Interviewer: The target is NrdH-redoxin from Thermoplasmata, possibly one domain of it: MLRTDEVLSAKPLGEDGFSTGSSKVVIYTSEGCPWCARTKQYLKSKGVSFKEINVSKNPAAIQDMIRVSGQTGTPVTVIKGQAVVGFDTARLDALLG

The starting antibody Fv has this heavy chain (HC) and light chain (LC): VH: EVQLVESGGGLIQPGGSLRLSCVVSGFTVSSYYMSWIRQAPGKGLEWVSVIARLGYTFYADSVKGRFTISRDSSQNTLYLQMNSLRAEDTAVYYCARFEDYFDAWGQGTLVTVSS VL: DIQMTQSPSPLSASVGDRVTITCQASQDILKFLNWYQQKPGKAPKLLIHDATKLQAGVPSRFSGSGSGTDFTFTISSLQPEDIATYYCQQDHSERATFGGGTKVEIK

The two are predicted to dock like this:
């Protein structure tokens, strides 16, 4: 029995979920956050895979977000262990290489 | 119908305090990013502060430490507490709703800081 | 903060003229730029969002163009009711900043 949300889309070459690079990108978001939406769109436009943690739906993640960023606002994008606060394409580009 | 109505402006001496109110209707104040934007007489628009849906806040450097944005969902009201007022704070203060742009504005309330 | 430099200011033109206002951002803001009209004693009114998208109910003589750091606002044929001050505003950042404004007058 395949669970559709756990069944990876079929594993064609290039879509295996393994080819997205060695560094994980995490973005902390909140509900109704325009700059979160823009950051996700920007990352997608650059071909960057990311894990989204919506702190409105998972309030426990707020403490992790504060620990990595030193503040309470969203979005927070973590790339190579460094936090980018807000929609900051210059900083995102610098860290994505 | 979306409406925003500011109040609480007036004449105050430097160093004084005022609290501005913005009563909103047609939406819930906590469901949107809400901002204060001011305009000194004869000058351009200046963003002052924003409160996010989640409740975190940002301030312009010129007001940080002196002004506090807050809201009360039970009264559907946005507030700006202004302390240690200076002559350069003299302006019409607008509250505005942000949804990808400032799509709704109040009429403004005038704050005059003068000795 | 992202600084917005707006020109010209002021601007005098005749009814029927094509009016052009420019706005330059201190950094790349993609297309996250809006244009507002403000008449004396009134709150600003949104005309154009995302650099080029006309707000509903706004006359088609208004248009916007540009991306990155350089943006242009145009009134194709100036009308008497277009006497106002026009502001650009970036929302690339939550710390929204405005241009200095361009007062448009009929000569």

Where does it sit?

Designer: Over the target's C33, P34, W35 and R38, reaching its loops around E31, T74 and F87. Binder residues carry HC or LC, and numbering is sequential along each chain. Every structure and binding outcome here is a prediction, with nothing measured.

Interviewer: What happens with LC F32→Y?

Designer: Predicted binding is stronger, so this becomes the incumbent, the best design so far, on which the next mutation is made. Both rings lie against the target's R38 and F87 from CDR-L1. The added hydroxyl may suit the polar surroundings of an arginine, but it makes no new contact that would explain the gain.

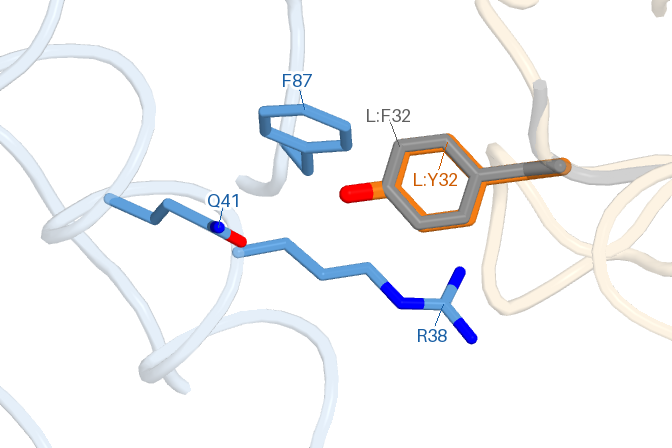
LC F32→Y, with the old side chain gray, the new one orange, and target R38, Q41 and F87 blue. Dashes in these pictures mark polar contacts in a single prediction; some don't hold up in repeat predictions, and the text doesn't count them.

Interviewer: And HC R53→Y, in CDR-H2?

Designer: It is predicted to be very harmful, and is dropped. The arginine rests against target E31 and G32, whereas the tyrosine variant cannot be placed reliably. A flexible, positive side chain plausibly suits this acidic loop better than a rigid ring.

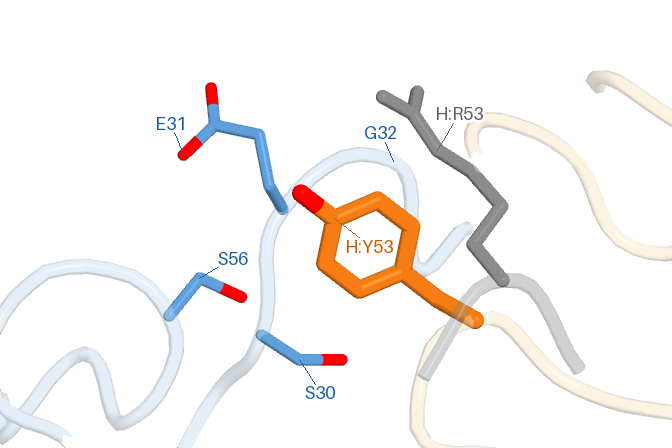
HC R53→Y near target S30, E31, G32 and S56.

Interviewer: How about its neighbor, HC L54→Y?

Designer: Predicted binding is weaker, so leucine stays. Either residue touches target S30 and V55, and the variant even regains a hydrogen bond from the HC D100 backbone to target R38, which the starting design has but the incumbent lacks. The contacts don't account for the loss, though the ring may be too bulky.

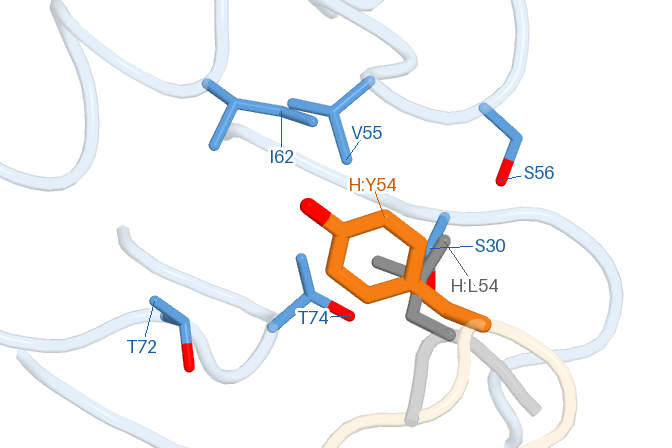
HC L54→Y with target residues including S30, V55 and S56.

Interviewer: What does LC D28→S do?

Designer: It is predicted to be harmless but no help, and the incumbent stands. Neither residue at this CDR-L1 position makes lasting contact with the target. The HC D100 backbone bond returns here too, so that bond alone seems a poor guide to the outcome.

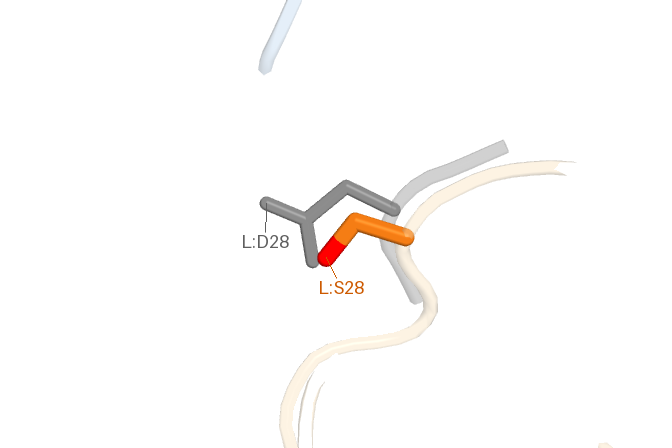
LC D28→S, with no target residue close enough to be drawn.

Interviewer: What about HC Y33→F, in CDR-H1?

Designer: That is expected to reduce affinity, and isn't kept. Phenylalanine covers target C33, P34 and W35 just as tyrosine does. Only the hydroxyl is missing, so I infer that it contributes, although no hydrogen bond shows how.

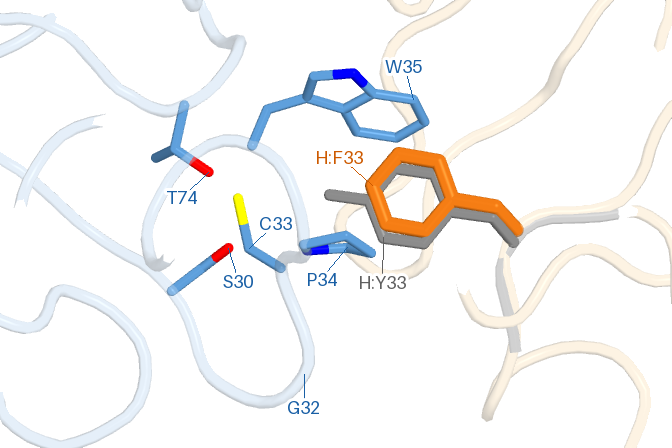
HC Y33→F with target residues including C33, P34 and W35.

Interviewer: Over in CDR-L3, how does LC D91→Y fare?

Designer: It is predicted to destabilize the complex severely, so aspartate remains. LC D91 forms a salt bridge with target R38, while its backbone hydrogen-bonds to both W35 and R38. With tyrosine, no dependable binding position emerges. The mutation removes the charge and adds bulk, and either could matter.

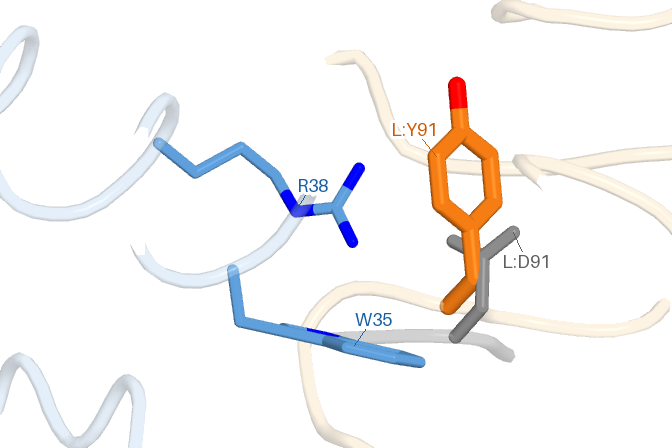
LC D91→Y beside target W35 and R38.

Interviewer: And LC Y32→M?

Designer: Predicted binding is far weaker, and tyrosine stays. The antibody adopts a different pose, with methionine meeting target K24, S49, F50 and K51 instead of R38 and F87. A flexible chain probably cannot replace the flat face that a ring offers an arginine and a phenylalanine.

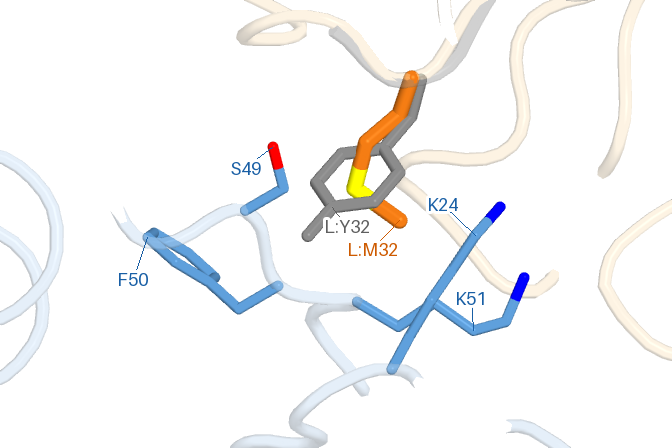
LC Y32→M near target K24, S49, F50 and K51, with the old binder laid onto the new pose.

Interviewer: What comes of HC Y33→L?

Designer: The mutation is expected to reduce affinity sharply, and is discarded. Tyrosine spans target C33, P34 and W35, but the leucine variant has no trustworthy pose. Since phenylalanine costs less, the broad aromatic surface appears to matter as well as the hydroxyl.

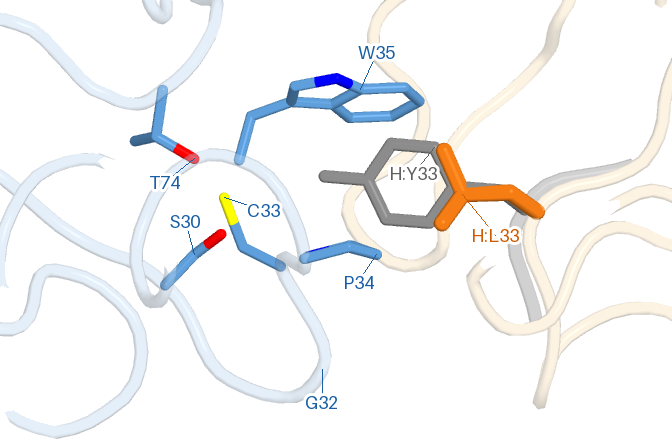
HC Y33→L with target residues including C33, P34 and W35.

Interviewer: How does the round with LC H92→K go?

Designer: Predicted binding is much stronger, making this the incumbent, with LC Y32 carried along. Histidine at this CDR-L3 position touches target F87 and hydrogen-bonds through its backbone to W35. Lysine keeps both contacts, reaches target T89, and adds hydrogen bonds to T89 and the F87 backbone. The HC D100 backbone bond also returns. Lysine's length probably lets its carbons lie along the ring while its amino group finds polar partners beyond.

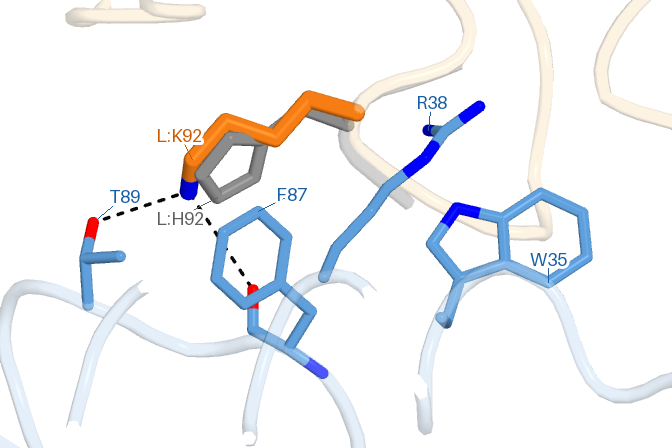
LC H92→K among target W35, R38, F87 and T89.

Interviewer: Back in CDR-H2, what about HC Y56→F?

Designer: Predicted binding is essentially unchanged, so the incumbent keeps tyrosine. Phenylalanine gives up hydrogen bonds to the side chain and backbone of target T74, but stays against T72 and G73 and picks up I62. HC L54 also gains contact with target S56. The extra packing may offset the lost bonds.

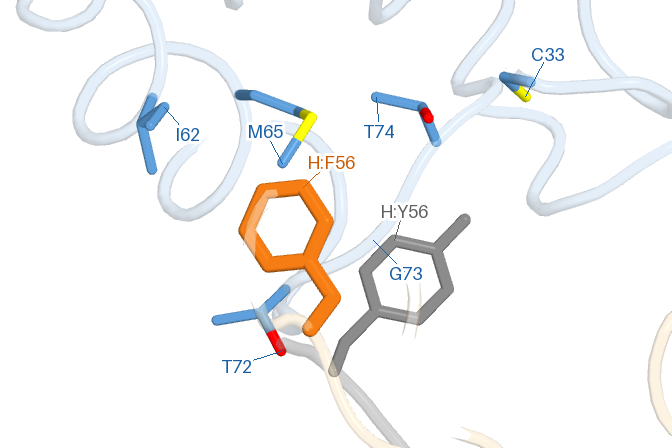
HC Y56→F with target residues including I62, T72, G73 and T74.

Interviewer: What does LC K92→R give?

Designer: It is predicted to be harmful, and lysine is retained. Arginine preserves the backbone bond to target W35, the contact with F87 and a hydrogen bond to T89. It loses the bond to the F87 backbone and the packing against T89, and the HC D100 backbone bond disappears. Both residues are positive, so the shape of the tip seems to count.

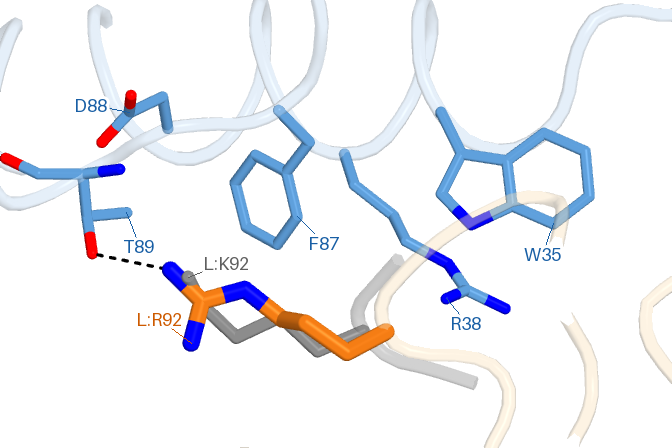
LC K92→R with target residues including W35, F87 and T89.

Interviewer: And LC Y32→D?

Designer: Predicted binding is much weaker, leaving the incumbent in place. The ring that meets target R38 and F87 is gone, and the variant cannot be positioned with confidence. An acid might seem a natural partner for arginine, but together with methionine, this result suggests the position needs an aromatic face.

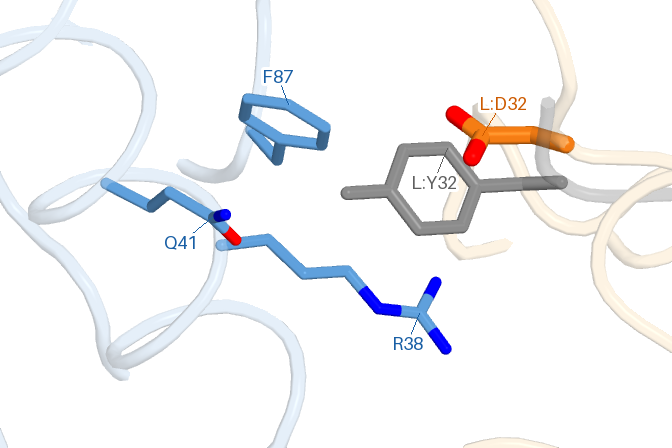
LC Y32→D near target R38, Q41 and F87, with the variant laid onto the earlier design's pose.

Interviewer: What is the effect of LC D91→G?

Designer: It is predicted to destabilize the complex, and isn't adopted. Glycine keeps the backbone hydrogen bonds to target W35 and R38 but cannot form the salt bridge, which suggests the charge pair is worth having. The larger penalty for tyrosine, albeit on an earlier incumbent, may reflect crowding on top of that loss.

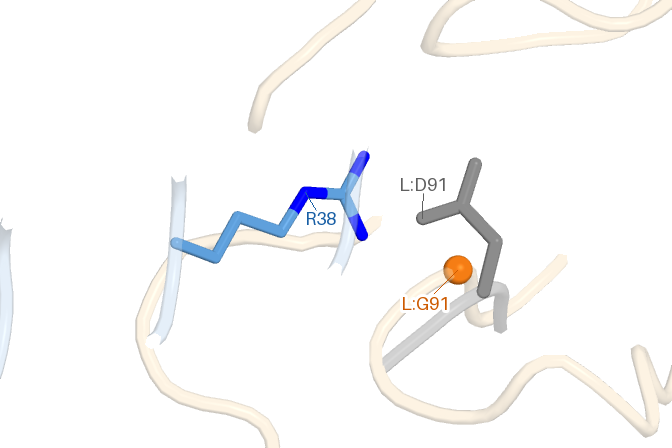
LC D91→G beside target R38.

Interviewer: In CDR-H3, how does HC F98→E turn out?

Designer: It is predicted to be highly harmful, so phenylalanine stays. The ring sits against target P34 and W35, while glutamate leaves the pose uncertain. Burying a charge against these largely nonpolar rings would probably cost hydration with little in return.

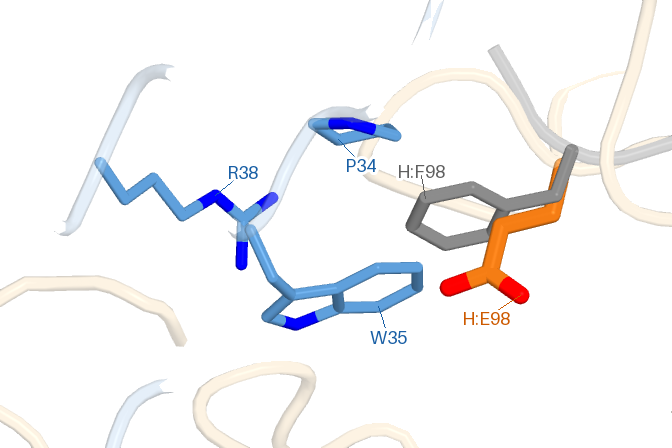
HC F98→E near target P34, W35 and R38, with the variant laid onto the earlier design's pose.

Interviewer: What about HC Y33→L again, now with LC K92 present?

Designer: Predicted binding is again far weaker, and tyrosine remains. This time leucine can be placed, touching target P34 and W35 but losing C33. That fits the idea that it is too small to cover the patch, even with the lysine helping elsewhere.

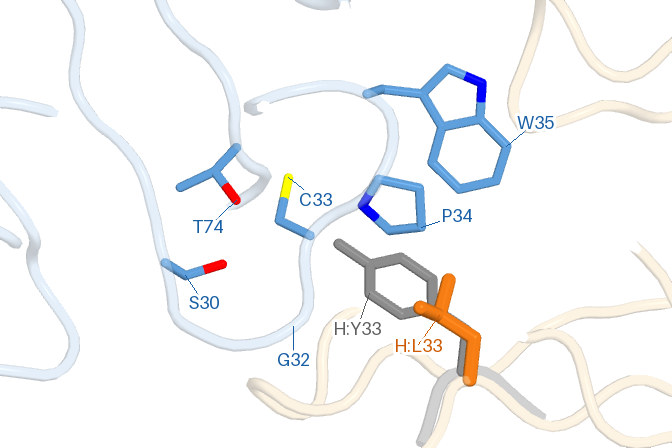
HC Y33→L on the LC K92 design, with target residues including C33, P34 and W35.

Interviewer: And LC E94→I, in CDR-L3?

Designer: It is expected to enhance affinity, and becomes the incumbent. Both side chains lean on target W35, so the partner is unchanged. The likely difference is chemical, with a hydrophobic branch suiting the indole ring better than a carboxylate does.

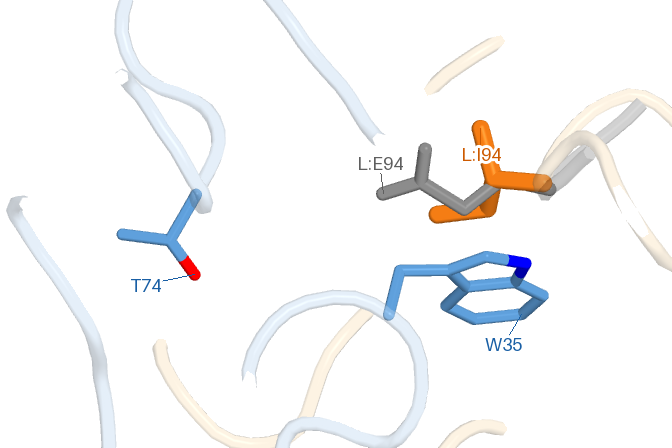
LC E94→I beside target W35 and T74.

Interviewer: Which design comes out best overall?

Designer: The one with LC F32→Y + LC H92→K + LC E94→I and an unchanged HC. Its modelled interface is confident, and its predicted binding is much stronger than at the start. Its sequence is: VH: EVQLVESGGGLIQPGGSLRLSCVVSGFTVSSYYMSWIRQAPGKGLEWVSVIARLGYTFYADSVKGRFTISRDSSQNTLYLQMNSLRAEDTAVYYCARFEDYFDAWGQGTLVTVSS VL: DIQMTQSPSPLSASVGDRVTITCQASQDILKYLNWYQQKPGKAPKLLIHDATKLQAGVPSRFSGSGSGTDFTFTISSLQPEDIATYYCQQDKSIRATFGGGTKVEIK

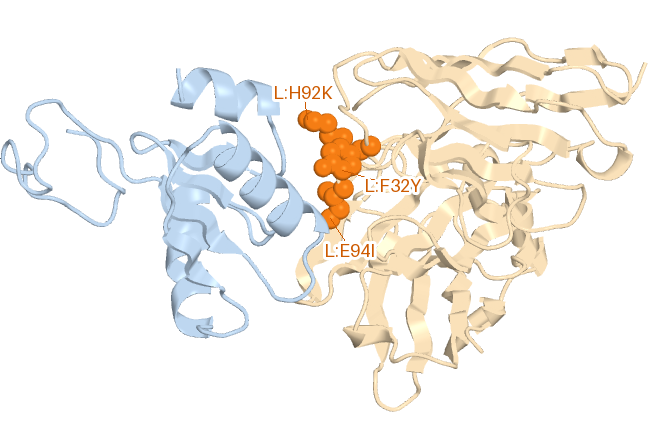
The whole final complex, with the target pale blue, the binder pale orange, and side chains that differ from the start as orange spheres.

Interviewer: So what does this target want from a binder?

Designer: The predictions favor covering its P34 and W35 with aromatic rings, tyrosine at HC 33 and phenylalanine at HC 98, with hydrophobic LC I94 also against W35. They favor meeting target R38 with salt bridges from LC D91 and HC D100, plus a ring at LC 32, preferably tyrosine, that also touches F87. At LC 92 they prefer lysine, which reaches the target's F87 backbone and T89, over histidine or arginine. In CDR-H2, they favor arginine at HC 53 and leucine at HC 54, while HC 56 accepts either tyrosine or phenylalanine.

They argue against giving up the ring at LC 32 or HC 33, putting an acid at HC 98, removing the acid at LC 91, or placing tyrosine at HC 53 or HC 54.